Designing a small binder for Cas2

The site on this target mixes oily and charged chemistry. Phenylalanine, isoleucine, valine and proline lie among acidic residues and lysines, spread over loops and helices, so a binder has to cover nonpolar surface without stranding the polar groups beside it. The target is the CRISPR-associated endoribonuclease Cas2 from a Candidatus Lokiarchaeota archaeon, possibly just one domain of it.

Target sequence: MNKKGVCVIRFIVIYDIPVEFDPIRKKISDILLSYYLIRLNYSVFFGELTYNKAEEVALKLEKVMKNVPGDVRIIPICKSCHSKVITIKSKFGDGYKVIEDILSM

Starting binder: GDEELMRMSFDELVRELERLAPKLRPRDQARVGGFLALVAEYGAEDIERWKKALRRMIRRARAKLAAQ

The 68-residue binder faces the site with its third helix (including positions 31 to 45) and its fourth (including 49 to 63). Every structure here is predicted, and every binding outcome is computed from those structures rather than measured. Each variant is made from, and compared with, the best design so far, called the working design.

1. How do G34Y and L38N together change binding to the target? They are predicted to erode it severely. In the starting binder, G34 only grazes the target's N67, while L38 lies against its F21, I24, N67 and V68. The variant adds a large ring and swaps an oily side chain for a polar one, and the model finds no reliable placement for it. Neither substitution can be singled out, and the starting binder stays.

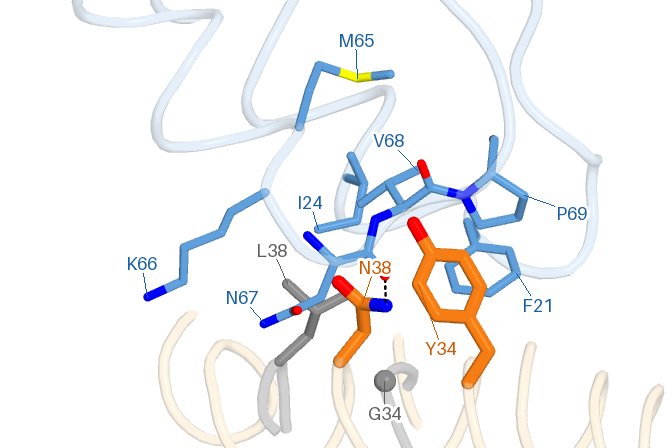
G34Y and L38N near the target's F21, I24, N67 and V68, with old side chains in gray, new ones in orange and target residues in blue. These views use one predicted model apiece and draw its polar contacts as dashes; the text goes by what most predictions agree on, which may be fewer bonds.

2. Would A63R help or hurt the interaction? It is predicted to help. Neither alanine nor arginine at this fourth-helix position makes a lasting contact with the target, so the contacts do not explain the gain. R63 joins the working design.

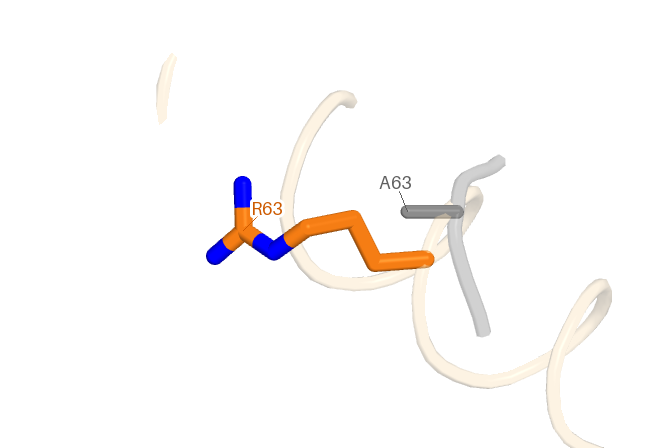
A63R, with no target residue close enough to be drawn.

3. What does R31Y do to binding? It enhances predicted binding. The binder's R31 forms a salt bridge with the target's E20 and leans on P18 and F21. Tyrosine hydrogen-bonds to E20 instead, stays against F21 and reaches P69, while the binder's M57 also comes to meet F21. A ring tipped with a hydroxyl probably suits a spot where an acid adjoins nonpolar residues. Y31 is carried forward.

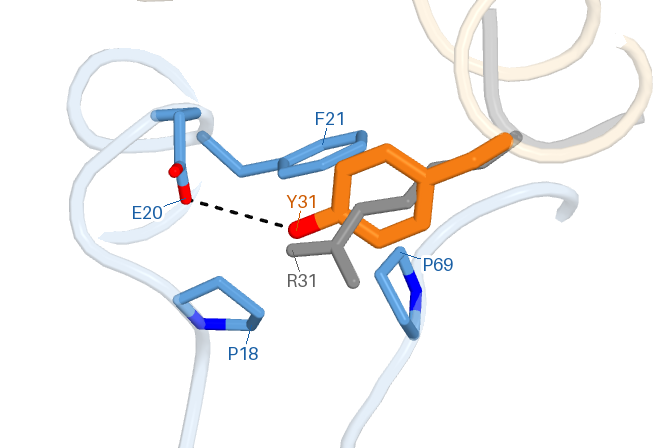
R31Y beside the target's P18, E20, F21 and P69.

4. Is G34Y on its own deleterious to binding? Yes, strongly so in the prediction. Where glycine just brushes the target's N67, tyrosine leaves the binder without a credible docked position. There may be too little room for the ring while L38 sits one helical turn away. The working design keeps G34.

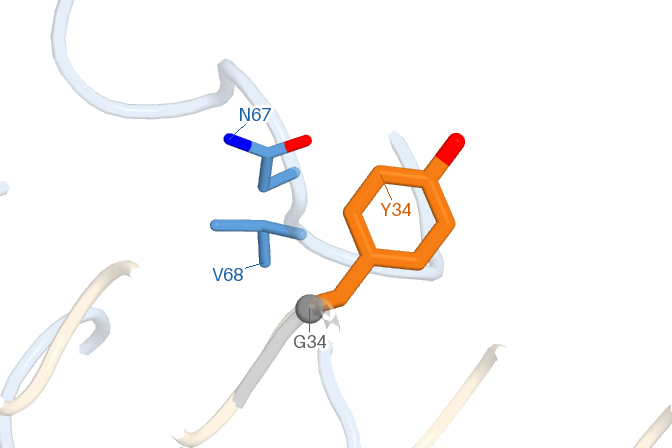
G34Y near the target's N67 and V68.

5. Would a variant with G34L and Y42W bind better or worse than the working design? Far worse, by prediction. L34 rests on the target's N67, which glycine hardly reaches. W42 keeps the old tyrosine's contact with the target's K27 but loses I24, and the binder's M57 leaves F21. Either larger side chain could be disturbing the fit, and both are dropped.

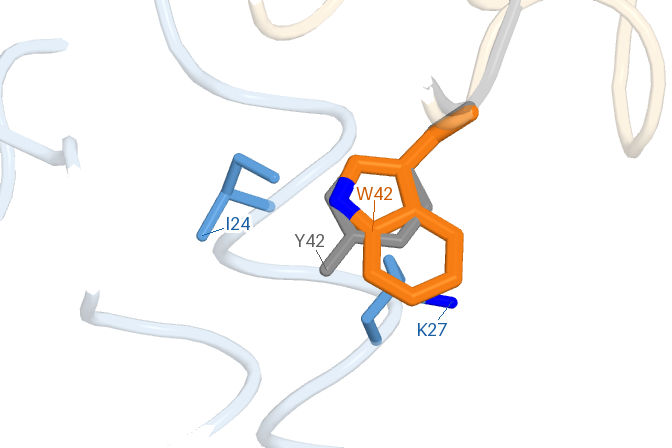
Y42W beside the target's I24 and K27.

6. How does K52R change binding? It leaves predicted binding about as it is. Neither side chain engages the target consistently from this fourth-helix position, and both are positive, so the interface probably senses little difference. K52 stays.

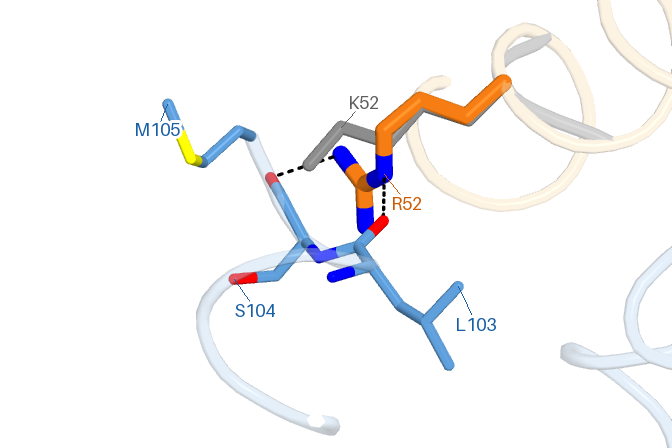
K52R near the target's L103, S104 and M105.

7. Would Y31H help or hurt? It is expected to hurt. Histidine preserves the hydrogen bond to the target's E20 and the contact with F21, but its smaller ring misses P69. The binder's R60 gains a salt bridge with E20, and its M57 loses F21. The hydrogen bond alone evidently does not reproduce what tyrosine offers, and Y31 remains.

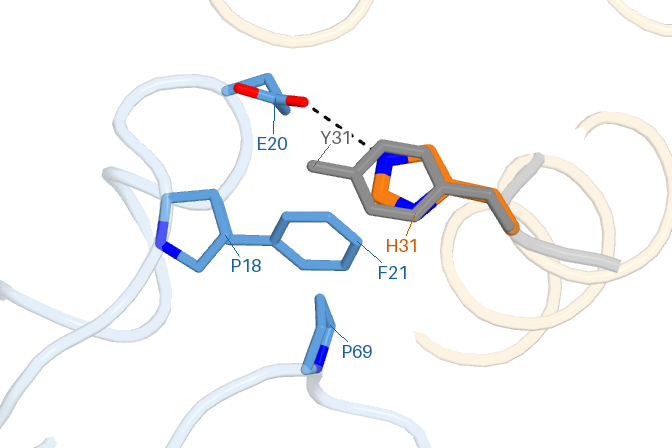
Y31H among the target's P18, E20, F21 and P69.

8. What does R56K do to binding? Predicted binding is essentially unchanged. The binder's R56 lies along the target's V19 and E20, whereas lysine touches only E20. The V19 contact thus seems dispensable when a long, positive side chain remains by this acidic stretch. With nothing gained, R56 is retained.

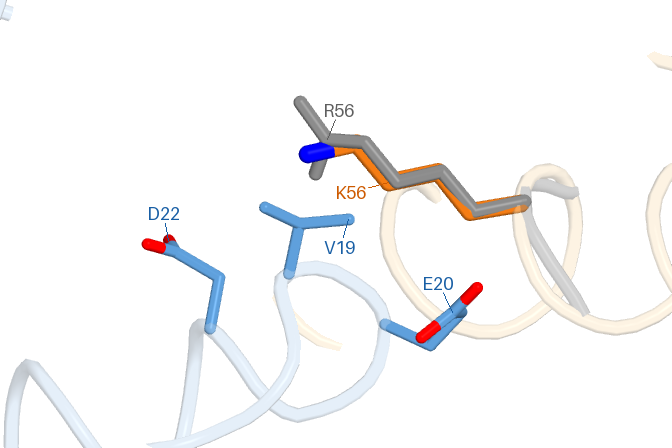
R56K near the target's V19, E20 and D22.

9. Is E45Y deleterious? Yes, with a large predicted loss. The binder's E45 forms a salt bridge with the target's K27, and tyrosine makes no persistent contact in its place. Removing the lysine's oppositely charged partner is the likely cost, so E45 stays.

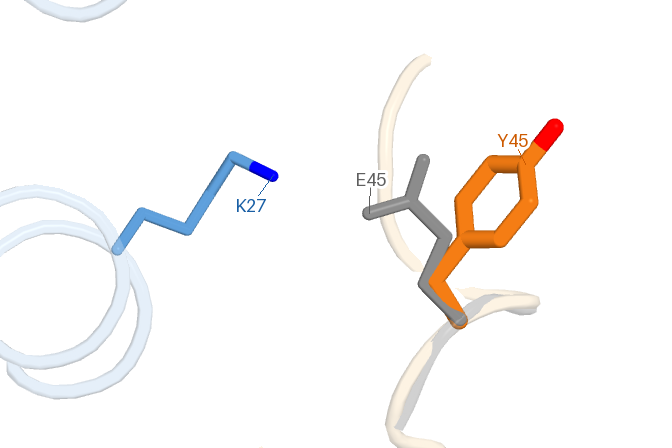
E45Y opposite the target's K27.

10. Would the Y31Q variant bind better or worse than the working design? It is predicted to bind much worse. Glutamine loses tyrosine's hydrogen bond to the target's E20 and only skims F21 and P69, and the binder's M57 slips off F21. A flexible amide apparently supplies neither the reach nor the flat surface of tyrosine, which is kept.

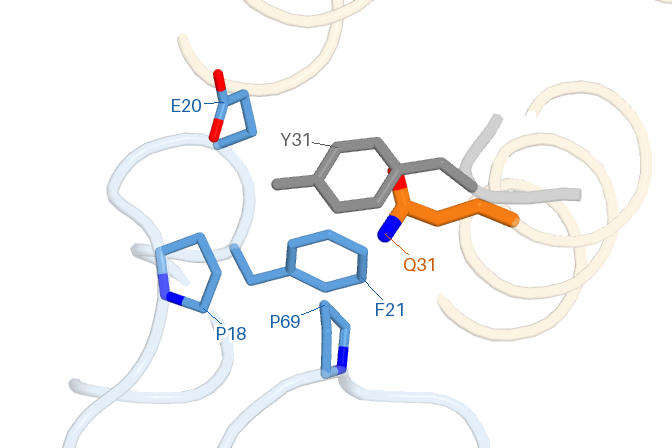
Y31Q with the target's P18, E20, F21 and P69.

11. How does L38W change binding? It sharply erodes predicted binding. The binder's L38 nestles among the target's F21, I24, N67 and V68, and with tryptophan there the model cannot settle on a complex. The double ring is probably too large for this enclosed spot, however oily the surroundings. The substitution is discarded.

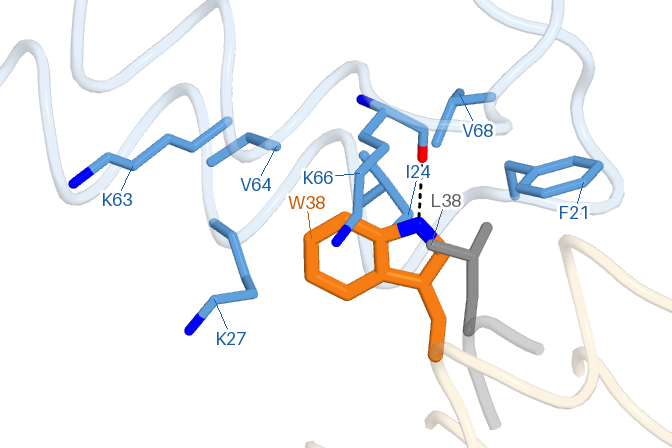
L38W near the target's F21, I24, V64 and V68.

12. Would Y31M with W50Y help or hurt? The pair is predicted to hurt badly, leaving no dependable bound structure. Methionine lacks the hydroxyl that Y31 offers the target's E20 and the ring it lays against F21 and P69. Tyrosine is smaller than the binder's W50, which covers the target's P23 and I24. Either change could be responsible, and neither is kept.

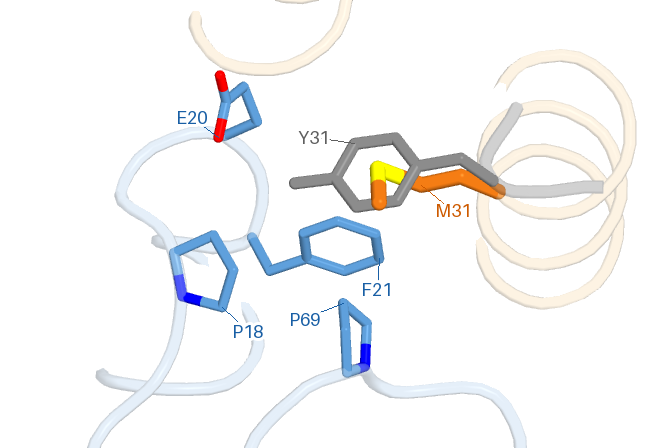
Y31M beside the target's P18, E20, F21 and P69.

13. What does R56Y do to binding? It impairs predicted binding. Tyrosine touches the target's V19 and E20 just as arginine does, while the binder's R60 gains a salt bridge with E20 and its M57 loses F21. Since lysine is tolerated here, the loss may reflect missing positive charge or flexibility. R56 stays.

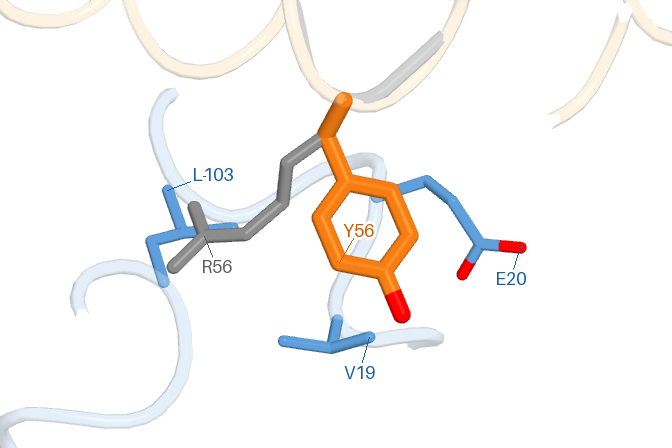
R56Y near the target's V19, E20 and L103.

14. Is A53L deleterious? Yes, severely in the model. The binder's A53 sits against the target's P23, and leucine extends to E20 as well. The binder's R56 gains a salt bridge with E20, but its R49, W50 and M57 lose contact with K26, I24 and F21, respectively. The added bulk seems to lever the fourth helix out of place, so alanine is retained.

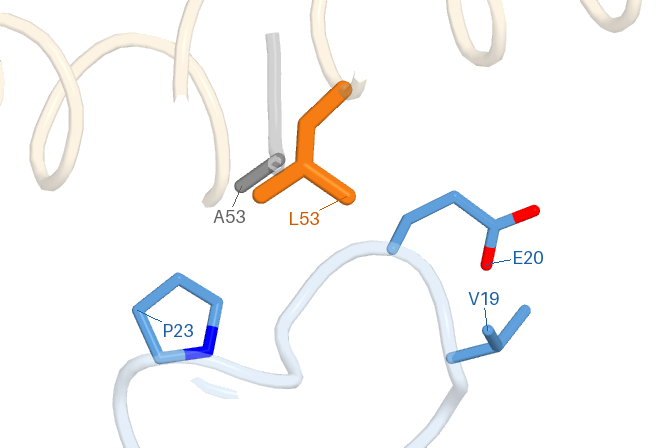
A53L beside the target's V19, E20 and P23.

15. Would the F35R variant bind better or worse than the working design? Far worse, the prediction says. The binder's F35 meets the target's F21 ring to ring, and the arginine variant has no convincing placement. Burying a charge against this nonpolar partner is probably costly. F35 remains.

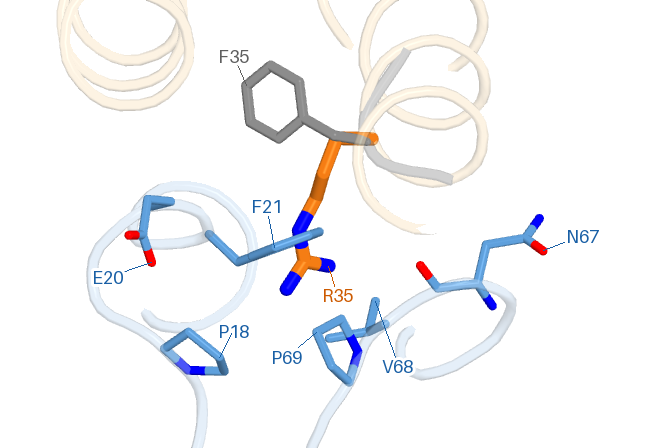
F35R near the target's E20, F21, V68 and P69.

16. How do G34Y and L38N change binding now that the working design carries Y31 and R63? They boost predicted binding, and both are carried forward. Y34 lies against the target's N67, which glycine only grazes. N38 gives up leucine's contacts with F21 and V68 but still meets I24, and it hydrogen-bonds to the backbone of N67. Elsewhere the binder's A37 reaches N67, Y31 settles against E20, R60 forms a salt bridge with E20, and M57 leaves F21.

G34Y alone fails in this same background in variant 4, so N38 appears to make the ring acceptable, perhaps by freeing space and anchoring the target's loop. L38N is never tried alone. The same pair fails in variant 1, so its benefit depends on R31Y, A63R or both, with Y31 the likelier because it shares that helix face.

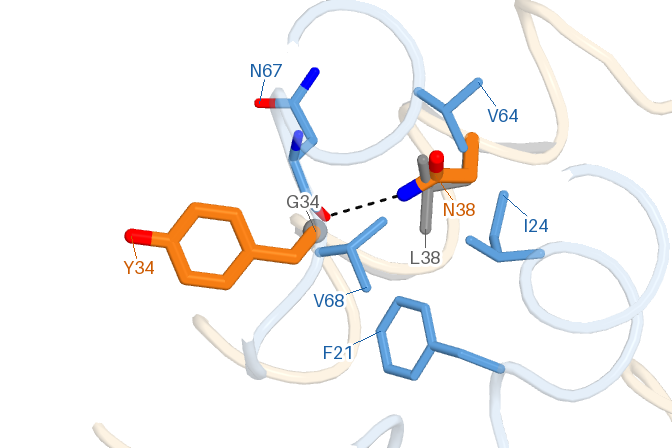
G34Y and L38N beside the target's F21, I24, V64, N67 and V68.

17. Would F35W help or hurt? It is predicted to hurt greatly. The binder's F35 rests against the target's F21, and the tryptophan variant cannot be docked with any certainty. Together with the arginine result, this suggests that the position needs both nonpolar character and the right size. Phenylalanine stays.

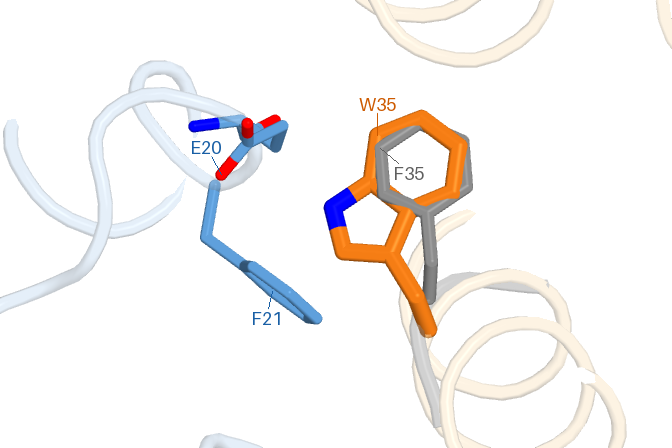
F35W near the target's E20 and F21.

18. What do N38W and R56I do to binding? They impair it heavily in the prediction, and no trustworthy complex emerges. Tryptophan replaces the amide that bonds to the backbone of the target's N67, and isoleucine removes the positive side chain beside its V19 and E20. The earlier L38W result makes crowding at 38 plausible, but the effects cannot be separated. Both are dropped.

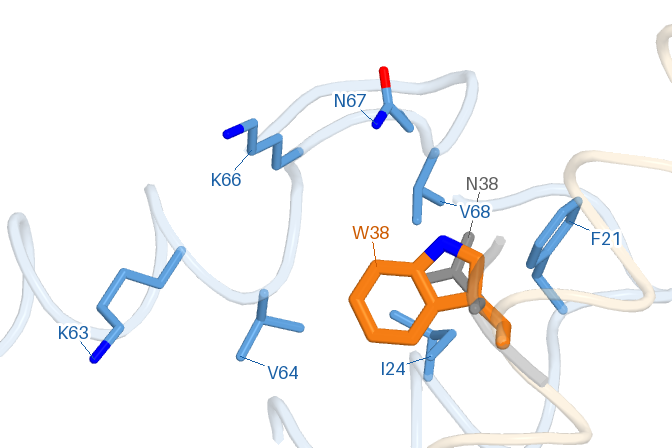
N38W among the target's F21, I24, N67 and V68.

19. Is A53L deleterious with Y34 and N38 in place? Yes, the predicted loss is again large. Leucine adds the target's E20 to alanine's contact with P23. The binder's Y34 and N38 now touch F21, and its R56 forms a salt bridge with E20. However, its W50 loses I24, and its R49 leaves K26, giving up a contact while escaping a like charge. The repeated pattern suggests that position 53 has little room, and A53 stays.

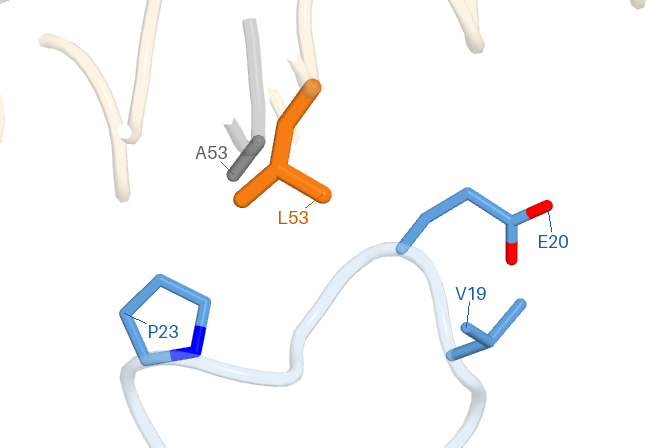
A53L near the target's V19, E20 and P23.

The best design overall is variant 16, which carries R31Y, G34Y, L38N and A63R. Its modelled interface is confident, and it is predicted to bind far better than the starting binder.

Final binder: GDEELMRMSFDELVRELERLAPKLRPRDQAYVGYFLANVAEYGAEDIERWKKALRRMIRRARRKLAAQ

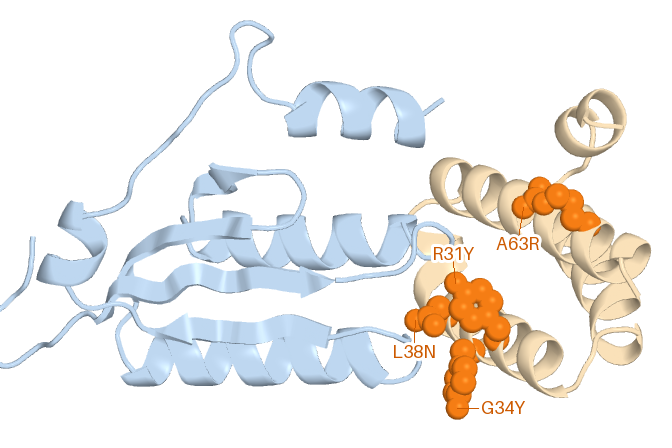
The final complex, with the target in pale blue, the binder in pale orange and the side chains that differ from the start as orange spheres.

On the binder's third helix, the predictions favor tyrosine at 31, bonding to the target's E20 while covering F21 and P69, and phenylalanine at 35 against F21. They favor Y34 and N38 as a pair along the target's N67, given Y31 and R63, although R63 helps for no visible reason. An acid at 45 suits the target's K27.

On the fourth helix, they favor a small residue at 53 against the target's P23 and a flexible, positive one at 56 beside E20. The binder's R49 and R60 form salt bridges with the target's D22 and E20, its M57 touches E20, and its Y42 and W50 cover I24, though none of these is varied alone. The binder's K52 bonds to the backbone of the target's S104 in the final model, but its one substitution is neutral.

The predictions argue against tryptophan at 35 or 38, arginine at 35, leucine at 53, histidine or glutamine at 31, tyrosine at 45 or 56, and a bulky residue at 34 while leucine occupies 38. Throughout, they favor side chains that fit the available space and complement the neighboring polar groups over those that simply add contact.